Nanobody variants against the DUF2226 domain-containing protein from Stygiolobus

The target is the DUF2226 domain-containing protein from Stygiolobus; the stretch used here may be a single domain of it.

Target sequence: MVELKNDERIFRFVMKFIELREKLGDNLIKVTLEENKNEIVVYVRDKVDFTIDSVKFKSIKEELKEKLTQINGVRKVIFEENKVKVFVDKIYPELFETVSVTVYEIGKEFGEEIEWEIEEIT

Starting nanobody: QVQLVESGGGLVQAGGSLRLSCTASGYTDSIYRMAWYRQAPGKERELVAAISVQGPSYYADSVKGRFTISRDNTKNTVSLQMDSLKPEDTAVYYCNAYEYDKATGETYDFWGQGTQVTVSS

This is the structural model for those sequences.
């Protein structure tokens, strides 16, 4: 008899993944297990309006909006298709760099390639 | 590591054109931005143009409309097309690449050795 608790944990994760995939459809990006916190992290495109016990949701659009709007000089962030548009007061080297690395870092976190544009508000 | 090799510099008459190229070799999957900087004698190094992965390009005001940065993803090459050159564009031009290390959350940059561009009146 192999350790049933390890098999049960794997089975429970697989069953949860199947449930989440059916419920979320194309909104689901990936699911990870945070073993040190016994927590499932579910990565989605758009935020969800429900909660699941022991599940943490992360939305790529919400994280992009949150992180980008915290950058000094960024005024607005708009999502069009698979592209994020960042509106700023003025484009200068440090702002361009900070936006560049922020978008790239979030893309790597989610396993997604994020197209983006930057534009001055007139 | 990432190595950057520039080419295409030289002497040109005012109003002329040059095309600079920079090829990155090594493991380039984590490069998120490539750029051209320049440094004229007695001046600080300045950003001329940058291109981000899957994002827009940036141009300094002094070169907008005259310079075009482009990237060839299949060869990891960034190019700077410089048109309507002025004597004020005379400088050593440096290729630059920024790499993101997701394991540490740190960024690193790499520089080429530079290529001289001289614009005579």
């Amino acid at each position: 008899m192999v350790e049933l608790k390890n098999d049960e944990r794997i089975f429970r994760f697989v069953m949860k993944f199947i449930e989440l995939r059916e419920k979320l459809g194309d909104n689901l990006i990936k699911v990870t297990l945070e073993e040190n916190k016994n927590e499932i992290v579910v990565y989605v495109r758009d935020k969800v309006d429900f909660t699941i016990d022991s599940v943490k949701f992360k939305s790529i659009k919400e994280e992009l909006k949150e992180k980008l709007t915290q950058i000094n000089g960024v005024r607005k962030v708009i999502f069009e298709e698979n592209k994020v548009k960042v509106f700023v007061d003025k484009i200068y080297p440090e702002l361009f760099e900070t936006v560049s690395v922020t978008v790239y870092e979030i893309g790597k976190e989610f396993g997604e390639e994020i197209e983006w544009e930057i534009e001055e508000i007139t | 590591q990432v190595q950057l090799v520039e080419s295409g510099g030289g002497l040109v008459q005012a109003g002329g054109s040059l095309r600079l190229s920079c090829t990155a070799s090594g493991y380039t999957d984590s490069i998120y931005r490539m750029a051209w900087y320049r440094q004229a004698p007695g001046k600080e190094r300045e950003l001329v143009a940058a291109i981000s992965v899957q994002g827009p390009s940036y141009y300094a005001d002094s070169v907008k409309g005259r310079f075009t940065i482009s990237r060839d993803n299949t060869k990891n090459t960034v190019s700077l097309q410089m048109d309507s050159l002025k004597p004020e564009d005379t400088a050593v031009y440096y290729c630059n690449a920024y790499e993101y290390d997701k394991a540490t959350g740190e960024t690193y940059d790499f520089w080429g050795q530079g290529t001289q561009v001289t614009v005579s009146s």

Both the complexes and the binding outcomes below were computed from models of the nanobody on its target; none of it was measured.

The first mutant carried V to L at position 53, in CDR2 (numbering runs straight along the chain). It rendered the binder less sticky toward the target, by prediction, so the starting design remained the working design. V53 had no steady contact with the target. L53 did gain one, packing against the target's Y104, but two neighbors lost theirs: the backbone hydrogen bond from D29 to Y104 and the packing of A50 on F96. The larger side chain may have cost more around it than it gained.

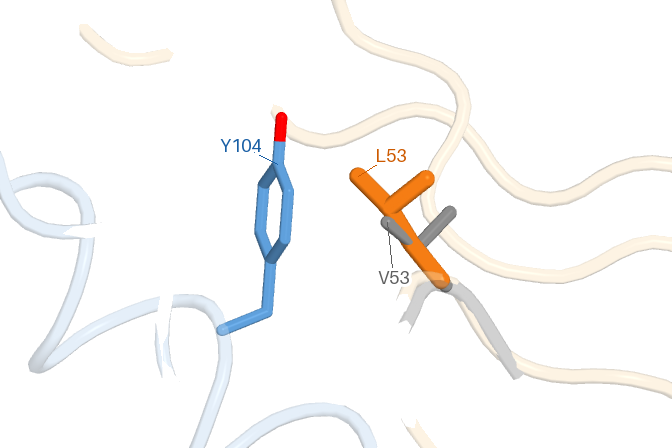
The close-up shows V to L at position 53 near the target's Y104, with the old side chain in gray, the new one in orange and the target in blue. The close-ups each come from a single predicted structure, whose polar contacts are dashed; some don't hold up in repeat predictions, and the text doesn't count them.

The second mutant carried K to V at position 102, in CDR3. What this replacement did, basically, was boost predicted binding, and V102 was carried forward into the working design. K102 had made no steady contact, whereas V102 packed against the target's K108. A likely reason is charge: lysine near another lysine is unfavorable, while a small nonpolar side chain can rest against K108 without that repulsion.

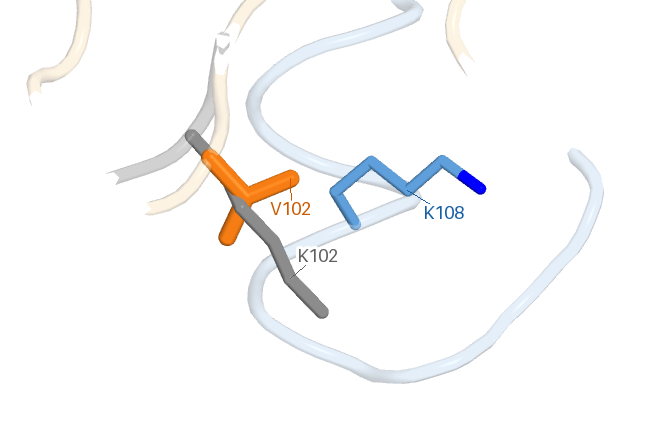
The close-up shows K to V at position 102 beside the target's K108.

Next came P to Y at position 56, in CDR2. For this mutant the predicted affinity declined steeply, and the working design kept its proline. P56 had packed against W116, E117 and I118 of the target. With Y56 the model found no dependable placement for the binder, so there were no new contacts to read. Tyrosine is much bulkier than proline, and the space beside that strand may not admit it.

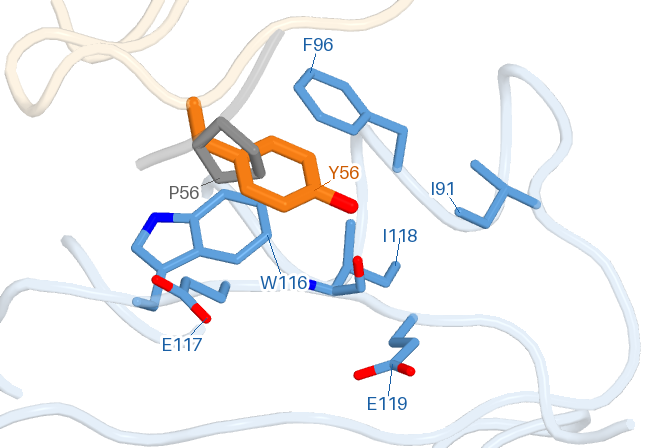
The close-up shows P to Y at position 56, with the variant laid onto the earlier design's pose, near the target's I91, F96, W116, E117, I118 and E119.

The fourth mutant combined S to W at position 30 in CDR1 with Q to V at 54 and Y to M at 58, both in CDR2. Affinity for the target was predicted to be far worse, and none of the three was kept. S30 had sat only at the edge of the target's Y104. Q54 had packed on E113 and E115 and paired backbone to backbone with W116, and Y58 had packed on I91, Y92, P93 and F96. No reliable pose emerged for the mutant. V54 gave up a polar side chain near two acids and M58 gave up an aromatic ring, either of which could have hurt, but the trial cannot separate them.

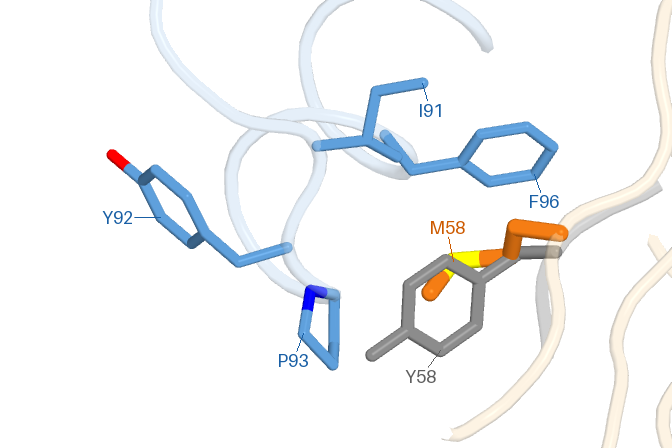
The close-up shows Y to M at position 58 near the target's I91, Y92, P93 and F96.

Then Q to R at position 54 was tried alone. Versus the working design, this mutant was probably an equally good binder, according to the prediction, and Q54 stayed in place. R54 kept the packing on the target's E113 and E115 and the backbone pairing with W116, and added packing on I114 and a salt bridge with E113. Arginine's positive charge suits this acidic patch, yet the extra contact brought no predicted gain. Perhaps glutamine, also long and polar, already served well enough.

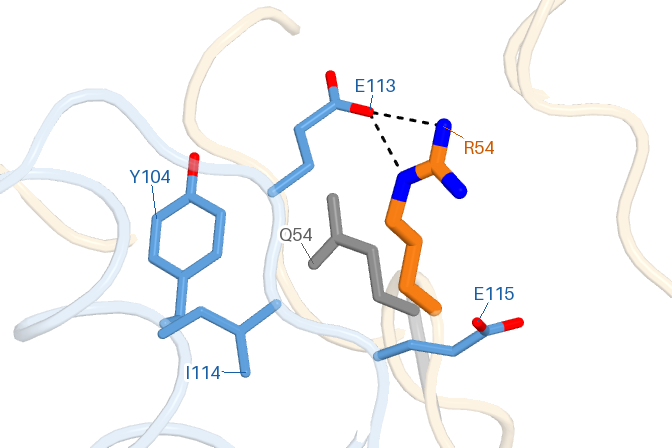
The close-up shows Q to R at position 54 near the target's Y104, E113, I114 and E115.

The same Q to R at position 54 returned with two CDR3 replacements, Y to K at 98 and A to V at 103. Together they rendered the binder stickier toward the target in the predictions, and all three joined the working design. R54 now formed salt bridges with both E113 and E115. K98 packed on the target's E97, as Y98 had, and V103, like A103, had no steady contact. Elsewhere, S52 gained a hydrogen bond to S100 and Y100 gained packing on V101. Since R54 alone had changed nothing, the gain probably depended on one or both partners. A positive K98 beside the acidic E97 is a plausible contributor, though not an isolated one.

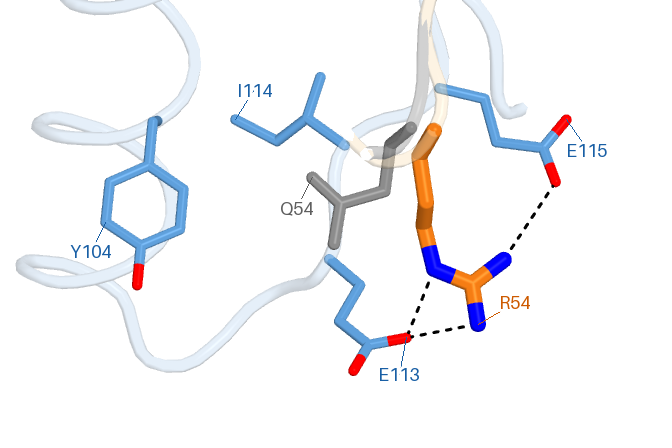
The close-up shows Q to R at position 54, from the mutant that also changed positions 98 and 103, near the target's Y104, E113, I114 and E115.

The seventh mutant took Y to R at position 58, K to R at 98 and Y to N at 100. What this set did, basically, was reduce predicted binding, and by a wide margin, so the working design was unchanged. Y58 had packed on the target's I91, Y92, P93 and F96; K98 had packed on E97; Y100 had packed on V101, Y104 and E105 and hydrogen-bonded to E105. The model placed the mutant nowhere with confidence. Two aromatic rings were lost at once, which may matter more than the lysine-to-arginine swap, where the charge was kept.

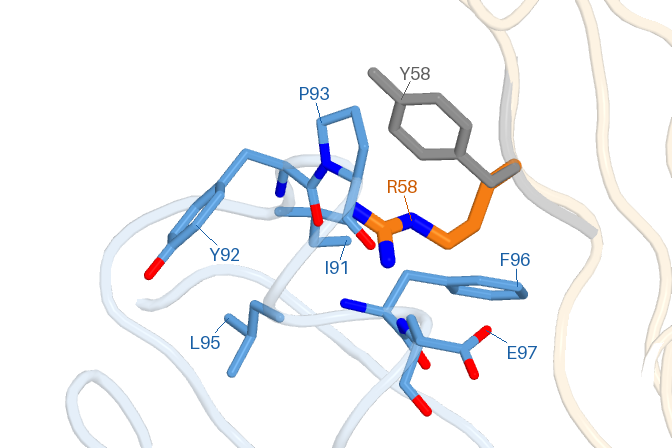
The close-up shows Y to R at position 58, with the variant laid onto the earlier design's pose, near the target's I91, Y92, P93, L95, F96 and E97.

The eighth mutant joined R to L at position 33 in CDR1, S to P at 52 in CDR2 and G to K at 105 in CDR3. For this variant the predicted affinity improved, and all three were carried forward. The contacts traded places. R33 had held a salt bridge with the target's E97, while L33 only packed on it. Y32 lost its contacts with E97, and the framework residue Y37 gained a hydrogen bond to it. P52 gave up the hydrogen bond of S52 to S100 but packed on F96 as well as W116. K105 came only loosely near the target's E105. Nonpolar P52 against two aromatic residues may have helped, but no single replacement can be credited.

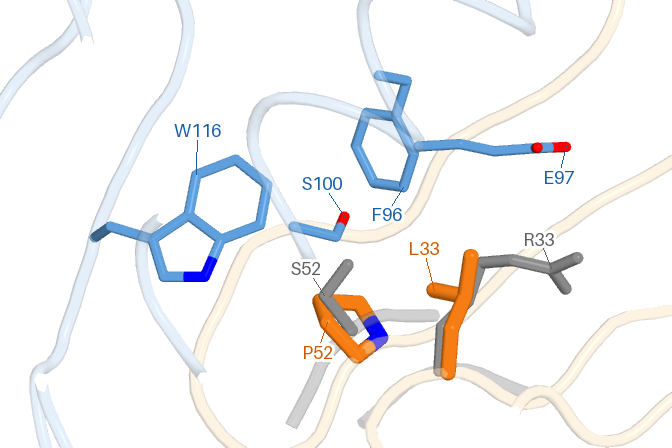
The close-up shows S to P at position 52 and R to L at position 33 near the target's F96, E97, S100 and W116.

Next, S to G at position 30, Y to F at 32 and R to Q at 54 were changed together. Affinity for the target was predicted to be maintained, and the working design stayed as it was. G30, like S30, hardly met the target's Y104. F32 kept the packing on S100, V101 and Y104 and also packed on E97. Q54 lost both salt bridges but formed a hydrogen bond to E113 and a backbone one to W116. The hydrogen bond of Y37 to E97 and the packing of P56 on I118 disappeared. As with the earlier single change at 54, glutamine and arginine looked interchangeable, probably because both are long and polar.

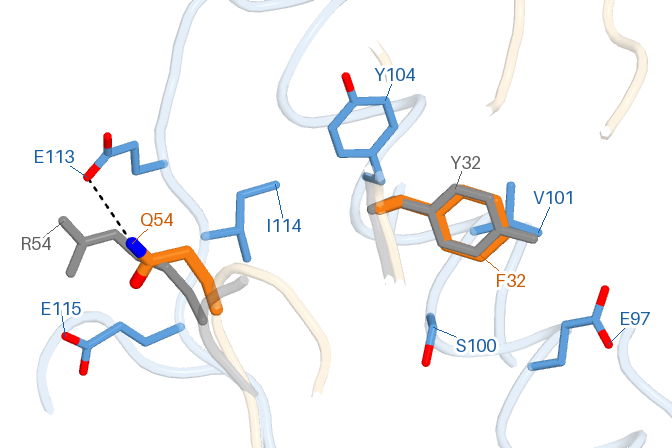
The close-up shows R to Q at position 54 and Y to F at position 32 near the target's E97, S100, V101, Y104, E113, I114 and E115.

Three tyrosines changed in the tenth mutant: Y to K at position 32, Y to F at 58 and Y to K at 100. Versus the working design, it was probably a much weaker binder, by prediction, and nothing was kept. Y32 had packed on the target's S100, V101 and Y104, Y58 on I91, Y92, P93 and F96, and Y100 on V101, Y104 and E105 with a hydrogen bond to E105. No trustworthy pose came out. Swapping two aromatic side chains for lysines is the larger chemical change here, but F58, lacking only the hydroxyl, cannot be cleared of blame.

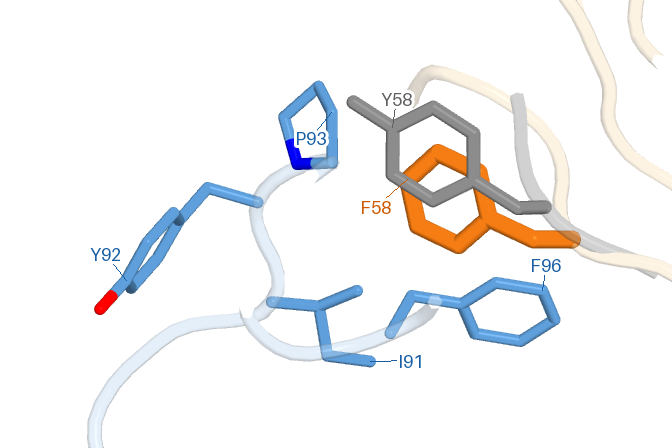
The close-up shows Y to F at position 58 near the target's I91, Y92, P93 and F96.

The eleventh mutant had L to E at position 33, R to Y at 54 and G to K at 55. These replacements rendered the binder far less sticky toward the target, as modeled, and the working design held. L33 had packed on the target's E97, R54 had bridged E113 and E115, and G55 had sat just within reach of W116. The mutant had no dependable pose. E33 would put a negative charge near the negative E97, a likely source of repulsion, while Y54 removed the positive charge facing two acids.

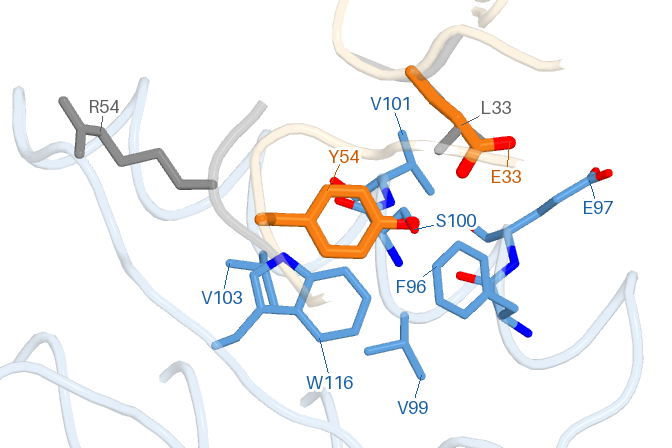
The close-up shows R to Y at position 54 and L to E at position 33, with the variant laid onto the earlier design's pose, near the target's F96, E97, V99, S100, V101, V103 and W116.

Then came I to A at position 31, Y to A at 32 and S to K at 57. What they did, basically, was leave predicted binding as it was, and the working design did not change. A31 lost the slight approach of I31 to the target's Y104, A32 kept packing only on Y104, and K57 stayed at the margin of F96, as S57 had. D29 lost its backbone hydrogen bond to Y104 and P52 its packing on F96, while L33 gained packing on S100. R54 exchanged its backbone pairing with W116 for a single backbone hydrogen bond. The level result suggests that the ring at 32 is not essential, unless a partner made up for its loss.

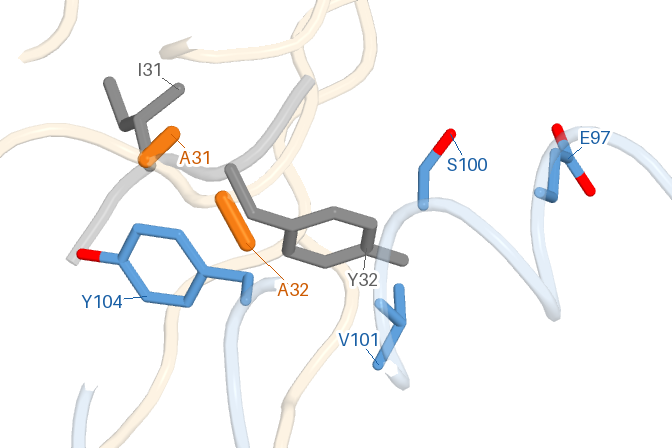
The close-up shows Y to A at position 32 and I to A at position 31 near the target's E97, S100, V101 and Y104.

The thirteenth mutant carried I to M at position 31, P to G at 56 and Y to R at 58. For this variant the predicted affinity declined, and the working design stayed. M31 had no steady contact. G56 lost the packing of P56 on E117 and I118, keeping only a backbone pairing with W116. R58 still packed on the target's I91, Y92 and F96 and hydrogen-bonded to the backbone of I91, but lost P93. L33 gained packing on F96, which did not rescue the mutant. Less nonpolar surface at 56 and 58 is a reasonable explanation.

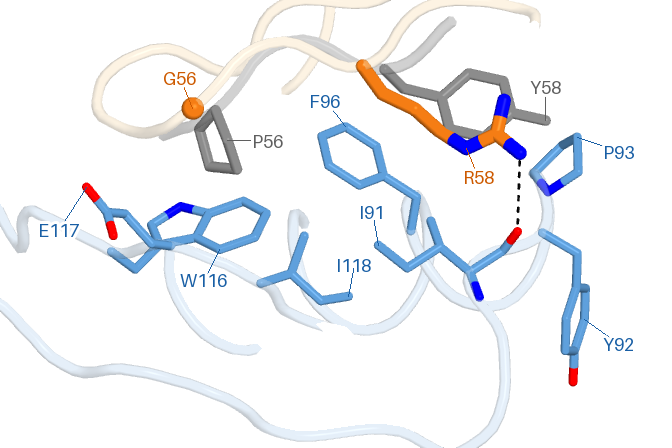
The close-up shows Y to R at position 58 and P to G at position 56 near the target's I91, Y92, P93, F96, W116, E117 and I118.

Next were R to N at position 54, P to I at 56 and Y to R at 100. Affinity for the target was predicted to have worsened, so none was kept. N54 lost the salt bridges with E113 and E115, though it still packed on E115. I56 packed only on E117, without W116 or I118. R100 kept the packing of Y100 and formed a salt bridge with the target's E105, and L33 and V102 gained contacts too. Those additions did not offset the losses, perhaps because the shorter, uncharged N54 suits the acidic patch less well.

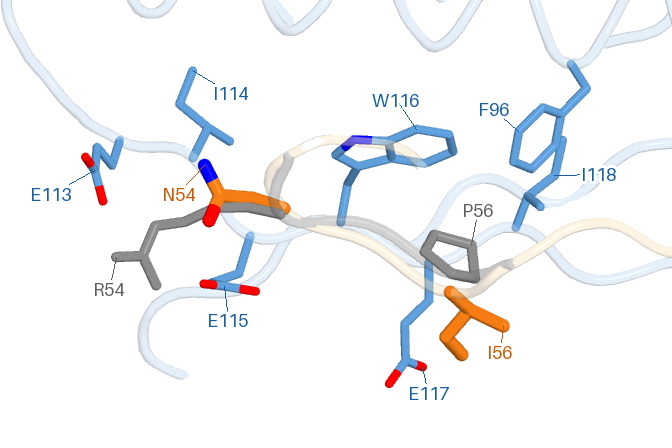
The close-up shows R to N at position 54 and P to I at position 56 near the target's F96, E113, I114, E115, W116, E117 and I118.

The last mutant combined Y to K at position 32, A to P at 50 and P to D at 56. Versus the working design, it was probably a far weaker binder, by prediction, and it was set aside. The whole binder shifted on the target. K32 made no steady contact, P50 packed on F96 and E97, and D56 only skirted F96 instead of packing on W116, E117 and I118. D29 lost its hydrogen bond to Y104, P52 its packing on W116 and R54 its packing on E113. L33 and L47 found new neighbors, V101 and Y104 for the first and E94 for the second. A charged D56 is a poor substitute for a nonpolar proline beside W116 and I118, and its negative charge may also repel E117.

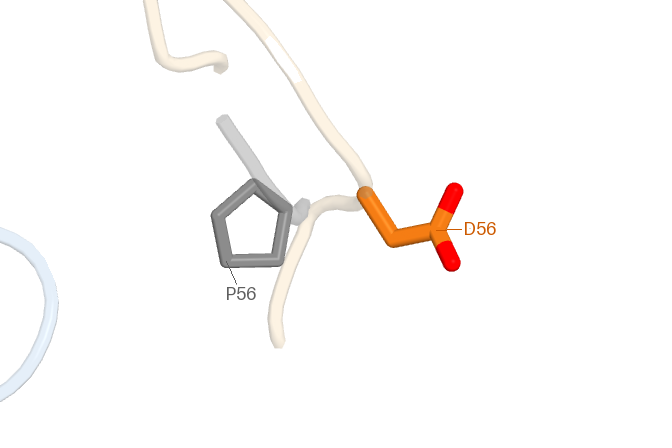
The close-up shows P to D at position 56, with the old binder laid onto the new pose and no target residue close enough to be drawn.

The best design overall was therefore the one reached with the eighth mutant, carrying L33, P52, R54, K98, V102, V103 and K105. It was predicted to bind far better than the start.

Final nanobody: QVQLVESGGGLVQAGGSLRLSCTASGYTDSIYLMAWYRQAPGKERELVAAIPVRGPSYYADSVKGRFTISRDNTKNTVSLQMDSLKPEDTAVYYCNAKEYDVVTKETYDFWGQGTQVTVSS

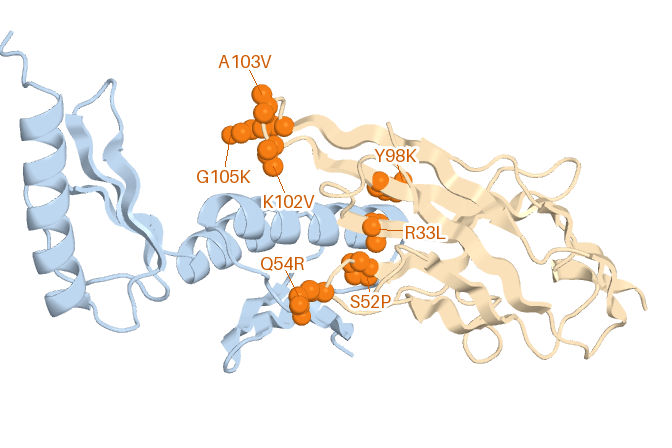
The whole final complex is shown with the target in pale blue, the binder in pale orange and the side chains that differ from the start as orange spheres.

The predictions favor a binder that sets nonpolar and aromatic side chains against the target's P93, F96 and W116, and polar or positive ones near its acids. At 58, tyrosine is the one to keep: M, F and R all appeared in losing mutants, though always with partners. At 56, proline is favored. Tyrosine failed there on its own, and G, I and D failed in company. At 100, tyrosine also looks best, since N, K and R were all in losing sets, even with R100 bridging E105.

At 54, facing E113 and E115, a long polar side chain serves, and Q and R look equivalent; V, Y and N came only with losses. Position 102 gives the clearest gain, a small nonpolar valine against K108. L33, P52 and K98 belong to winning combinations, but their separate shares are unknown, and V103 and K105 have little contact to explain any benefit. Position 32 is forgiving of F and perhaps A, while K appeared only in heavy losses. Leucine at 53 is best avoided, as is an acid at 33 near E97. More contacts, even a new salt bridge, did not reliably mean a better prediction.